Side chains at a minibinder interface with an archaeal cupin

The surface covered by our binder was a patch of neighboring strands and their adjoining loops on an archaeal cupin type-1 domain-containing protein. The binder was a helical miniprotein of 92 residues. Every structure and outcome I describe came from a model, and none was checked by experiment.

The target sequence was: MLPTMKKSNILSSPVKNVKTDYFTGPVKLHEISGITRPKEHDMYHVIFKKSARTKLHFHTGGQLLIVTNGTGSLVHYKKISAGTTKFKITKTKIINLSCGDVVYIPPKILHTHGSIKKNSIFSHIAINFYSKNNRKSQAVWYESDLRSNVISKIP

The starting binder was: SPVVAFGLAALTGKASEKEILSQARAGLRAAKKSGSAEDYQIVLNGLDNVAEFMDDVKPENTEKVVKALIKENDTPEARELLRRFREKIKKQ

Predicted complex (target, then binder):
């Protein structure tokens, strides 16, 4: 039997429910990989309404972002104290993103990303790679002041 | 194709109300001609994006296109979008 190769279109991908606790404002997530069914990653088209951003998080695998519309930013943070649910951080880098940009986020790197303008939509494809030991991309999310402190883990 | 053109315009959110509604109707006509489930889904996603992200587009005007879509391709997802527009109109 020949393997089936399935095509999807990023404009027709079905909406996936998002946990609103992980974002600071309205975000719509469309699941591409639910149709194409690859074994190596999950893939989404993610749309941020003006000023909406992810909260602080990391993924267990690598992540590619490919900007499809608008302007946004990726902000990298470094953990600088011990602790799993409360700890200290410092902001280390801000990467501005515009349409056509591609950025790779290594596994376990604390970051936020999203829109930076009140009147602009920001959208990107996310490719969330699985790790060798997992068949799913997993993420850990935090409440943080985004300056110095992680306050709690978000379930 | 007019379906893809509308989908992209709704994604970028920069068109005027007149232009985006014209593109939505052209996209729907093209989807009717093709009869493609994917084309109808692009139009539906586009209308949802107009509703969610284009604050300058009056919900009454977008609702008319959603009703036209349902007439041609009646789905639970399209009916839910119509319900959301009716809620927005009531709150005006």
């Amino acid at each position: 039997m020949l393997p089936t190769m399935k095509k999807s279109n990023i404009l027709s991908s079905p909406v996936k429910n998002v946990k609103t606790d992980y974002f600071t404002g309205p975000v719509k997530l469309h699941e591409i990989s639910g149709i194409t069914r690859p074994k190596e990653h999950d893939m989404y088209h993610v749309i941020f309404k003006k000023s909406a951003r992810t909260k602080l998080h990391f993924h267990t695998g690598g992540q590619l972002l490919i900007v499809t519309n608008g302007t946004g930013s990726l902000v990298h943070y470094k953990k600088i104290s011990a602790g799993t649910t409360k700890f200290k951080i410092t902001k280390t880098k801000i990467i501005n993103l515009s349409c056509g940009d591609v950025v790779y986020i290594p596994p376990k790197i604390l970051h936020t990303h999203g829109s930076i303008k009140k009147n602009s939509i920001f959208s990107h494809i996310a490719i969330n790679f699985y790790s060798k030991n997992n068949r799913k991309s997993q993420a850990v999310w935090y409440e943080s002041d985004l300056r110095s402190n992680v306050i709690s883990k978000i379930p | 194709s007019p379906v893809v053109a509308f989908g992209l315009a709704a994604l970028t959110g920069k068109a005027s109300e007149k232009e985006i509604l014209s593109q939505a109707r052209a996209g729907l006509r093209a989807a009717k001609k093709s009869g493609s489930a994917e084309d109808y889904q692009i139009v539906l996603n586009g209308l949802d994006n107009v509703a969610e992200f284009m604050d300058d587009v009056k919900p009454e005007n977008t609702e008319k296109v959603v009703k036209a879509l349902i007439k041609e391709n009646d789905t639970p997802e399209a009916r839910e979008l119509l319900r959301r527009f009716r809620e927005k109109i009531k709150k005006q």

Binder helices 1 and 3 formed most of the interface. Each mutant was compared with the baseline, meaning the best design up to that point.

We began with N to L at binder position 49, in helix 3, where the asparagine only grazed target K28, H30 and I47. Predicted affinity increased greatly, and this mutant became the baseline. The leucine rested against target K28 and I47. Meanwhile, binder F53 gained contact with target V27 and F48, and binder L11 settled against target N69. A nonpolar side chain probably suited the isoleucine and the lysine's hydrocarbon stem better than an amide did.

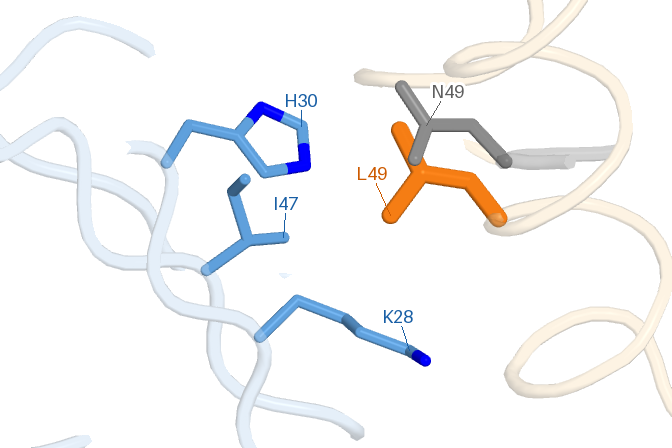
N to L at binder position 49, with the old side chain in gray, the new one in orange, and target K28, H30 and I47 in blue. Only one of the repeated predictions is pictured each time, with dashes for its possible hydrogen bonds; a bond that most other predictions lack is treated as absent in the text.

Next door came D to E at binder position 48, where the aspartate lay against target K28 and formed a salt bridge with it. The mutant was predicted to bind worse and was set aside. Glutamate kept both interactions, but binder L49 lost its contact with that lysine. The extra methylene may have shifted the lysine away from the leucine.

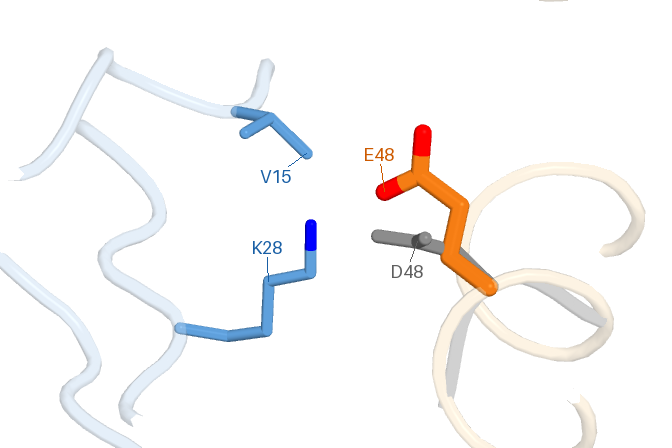
D to E at binder position 48, with target V15 and K28.

In helix 1, the mutation was V to I at binder position 4, whose valine just brushed target L11. Predicted affinity was essentially unchanged, so valine stayed. Isoleucine made fuller contact with the target leucine, but that added packing apparently counted for little.

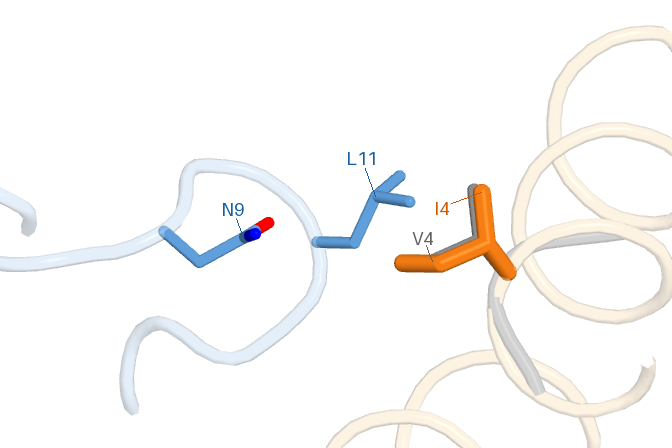
V to I at binder position 4, with target N9 and L11.

Further along that helix came T to L at binder position 12. In the baseline, the threonine made only glancing contact with target N69 and I121. The calculation disfavored the change, and it was dropped. The new leucine leaned on target N69, while binder L11 lost its packing there, suggesting that the larger side chain displaced a useful neighbor.

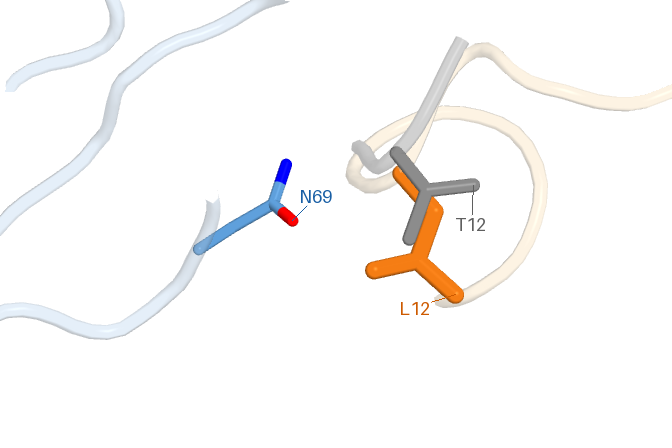
T to L at binder position 12, with target N69.

Back in helix 3, we had F to Y at binder position 53. The phenylalanine was nestled among target P26, V27, K28, I47, F48, K49 and I121. Predicted affinity decreased, and phenylalanine was retained. Tyrosine formed hydrogen bonds to the backbone of target K28 and I47 but gave up packing against P26, V27 and F48. Binder L49 also lost contact with target K28. Accommodating the hydroxyl probably cost more in fit than the hydrogen bonds returned.

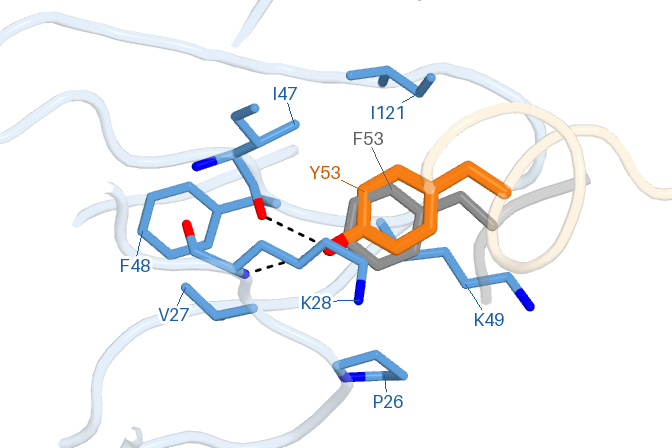
F to Y at binder position 53, with target P26, V27, K28, I47, F48, K49 and I121.

Then came L to F at binder position 49, where the leucine sat against target K28 and I47. This mutant was predicted to bind far worse, so leucine stayed. The ring touched target H30 and I47 but left K28. Although binder N45 gained contact with target S12, packing was lost between binder L11 and target N69, and between binder F53 and target F48. Taken with the asparagine result, this suggested that the site needed a nonpolar group of moderate size.

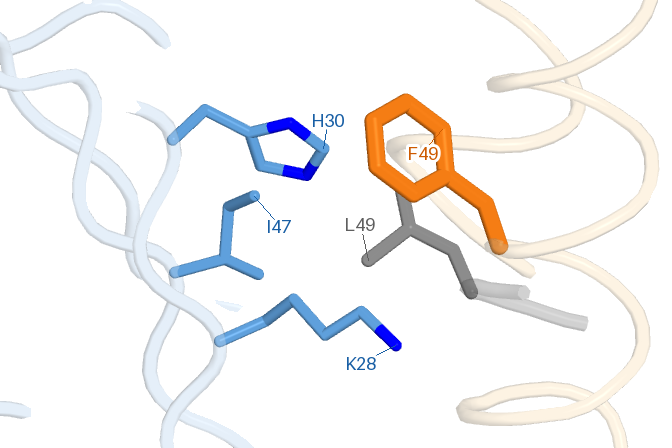
L to F at binder position 49, with target K28, H30 and I47.

In helix 5, the mutation was R to W at binder position 84, where the arginine's positive charge lay near that of target K28. The calculation showed no real preference, and the baseline stood. Tryptophan removed the like-charge pairing but found no lasting contact with the target. Any repulsion there may have been too mild to matter.

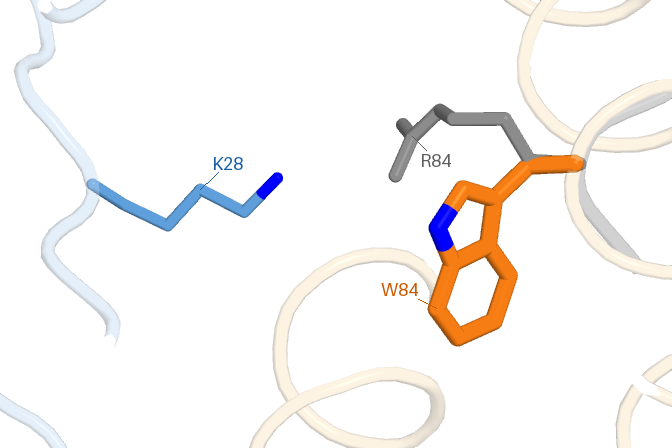
R to W at binder position 84, with target K28.

The next mutant carried I to V at binder position 42, a helix 3 residue lying against target L11 and S12. It was predicted to bind about as well and was not carried forward. Valine reached both of the same residues, so the missing carbon seemed dispensable.

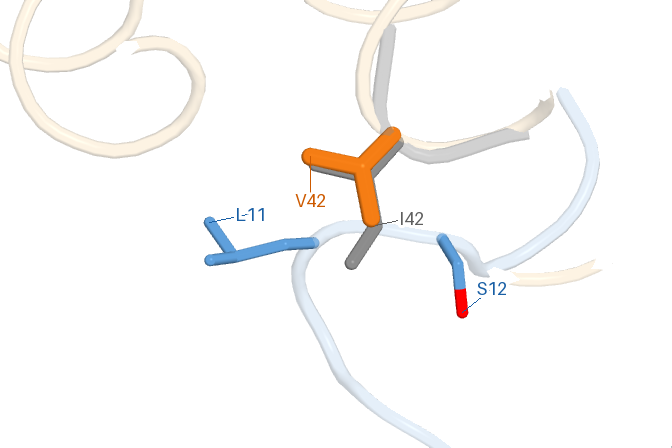
I to V at binder position 42, with target L11 and S12.

Nearby in helix 1 came L to I at binder position 8, where the leucine also touched target L11. Predicted affinity hardly moved, and leucine remained. Isoleucine only skimmed the target leucine. As at binder positions 4 and 42, the exact packing against this target loop appeared to be forgiving.

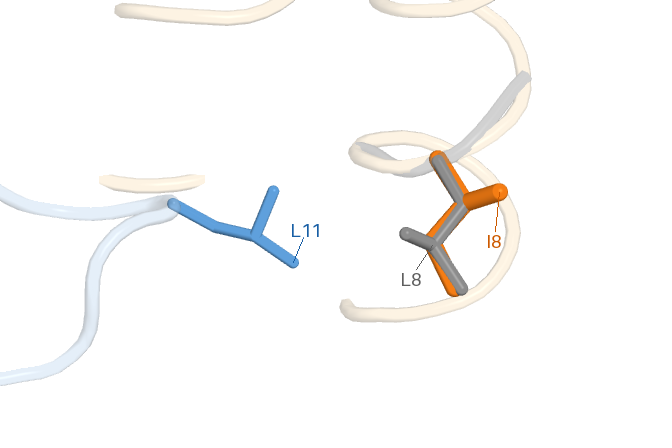
L to I at binder position 8, with target L11.

We then had E to D at binder position 52, in helix 3. The glutamate lay along target K28, formed a salt bridge with it, and made a backbone hydrogen bond to target K49. The calculation favored this mutant, which became the baseline with L49 and D52 together. Aspartate made the same contacts, so these did not explain the gain. One possibility is that the shorter side chain gave up less freedom in holding the salt bridge.

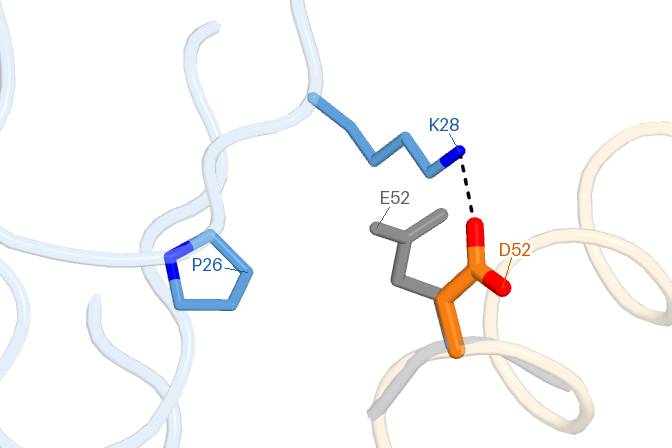
E to D at binder position 52, with target P26 and K28.

On that background came F to A at binder position 53, replacing the ring that touched target P26 through K28, I47 through K49, and I121. Predicted affinity fell sharply, and the mutation was discarded. The model could not place this mutant reliably on the target, leaving no new contacts to interpret. The ring was probably an anchor for which a methyl group could not substitute.

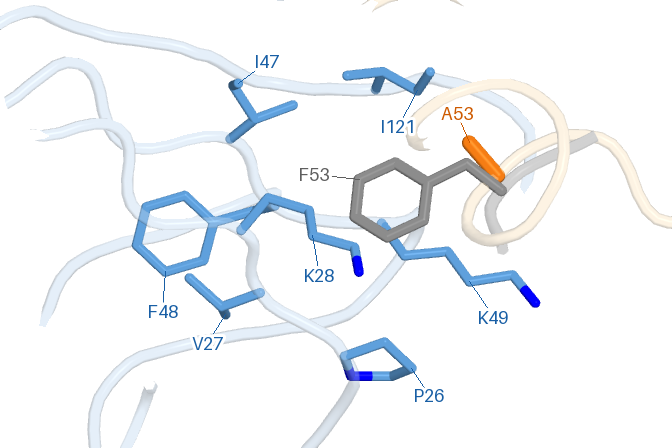
F to A at binder position 53, overlaid on the baseline's pose, with target P26, V27, K28, I47, F48, K49 and I121.

Over in helix 5 was F to V at binder position 85, where the phenylalanine had no consistent contact with the target. The mutant was predicted to bind better, and V85 joined L49 and D52 in the baseline. Valine had no consistent target contact either, so the interface offered no explanation. An effect on the packing of the binder's own helices was conceivable.

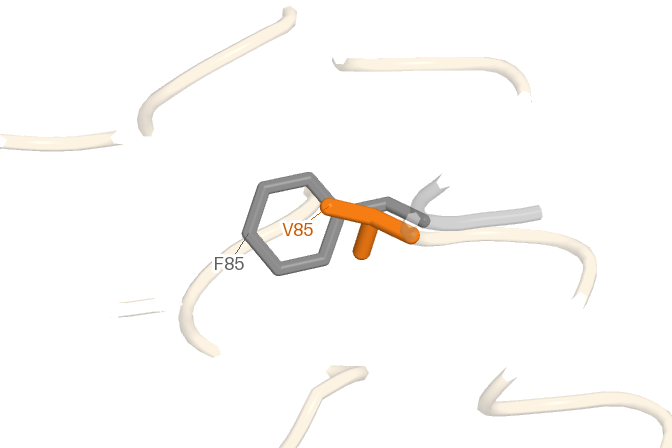
F to V at binder position 85, with no target residue near enough to be drawn.

We returned to helix 3 for D to Y at binder position 48, where the aspartate still touched target K28 and paired with its charge. The calculation strongly disfavored this mutant, and the baseline held. Tyrosine lay against target V15 instead, and that nonpolar contact apparently could not make up for the lost salt bridge.

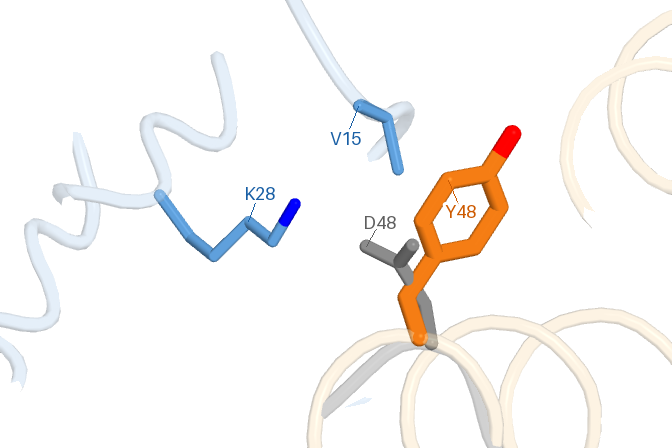
D to Y at binder position 48, with target V15 and K28.

Another mutant, D to K at binder position 48, replaced the same partner of target K28. It was predicted to bind much worse, so aspartate stayed. The new lysine also rested on target V15, with no salt bridge. Losing the charge pair was the likely common cause, perhaps compounded here by repulsion between the two lysines.

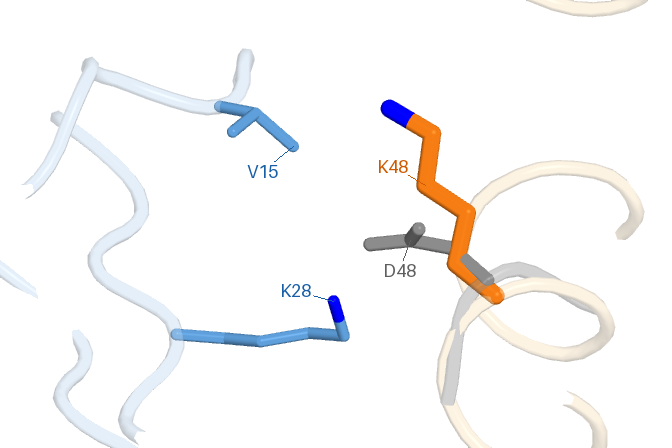
D to K at binder position 48, with target V15 and K28.

Earlier in helix 3 came Q to R at binder position 41, whose glutamine touched target S12. Predicted affinity stayed about level, and glutamine was kept. Arginine touched the same serine, and its charge seemed to find no useful partner.

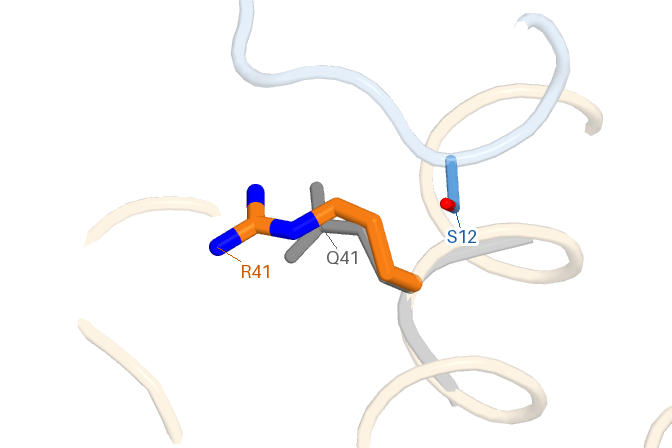
Q to R at binder position 41, with target S12.

The best design overall therefore carried N to L at position 49, E to D at position 52 and F to V at position 85. It was predicted to bind far better than the start, and its interface was modelled with confidence.

Its sequence was: SPVVAFGLAALTGKASEKEILSQARAGLRAAKKSGSAEDYQIVLNGLDLVADFMDDVKPENTEKVVKALIKENDTPEARELLRRVREKIKKQ

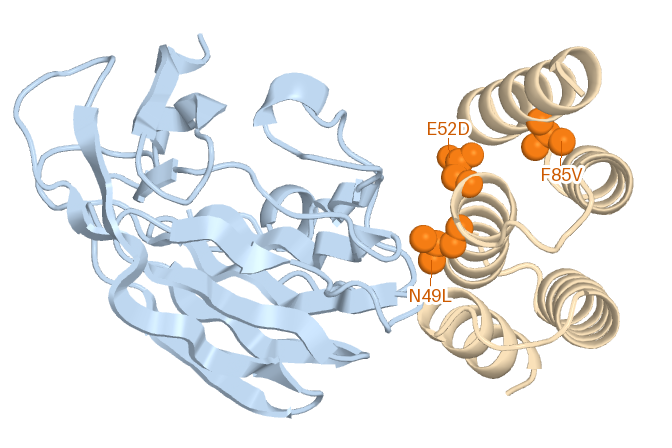
The whole final complex, with the target in pale blue, the binder in pale orange and the side chains that differ from the start as orange spheres.

So what did this target want from a binder? The predictions favored a snug nonpolar center on helix 3, with leucine at binder position 49 and phenylalanine at 53 covering target I47 and the stem of K28. Beside it, they favored short acidic side chains at binder positions 48 and 52, both paired with target K28. Valine was preferred at binder position 85, for unclear reasons. Hydrogen bonds from binder L11 and N45 and a salt bridge from binder D55 completed the modelled interface, though those positions were never varied.

The substitutions tried at binder positions 4, 8, 41, 42 and 84 made little predicted difference. What the calculations advised against in the binder was a bulky leucine at 12, asparagine or phenylalanine at 49, removing the ring or adding a hydroxyl at 53, lengthening either aspartate, and losing or reversing the negative charge at 48.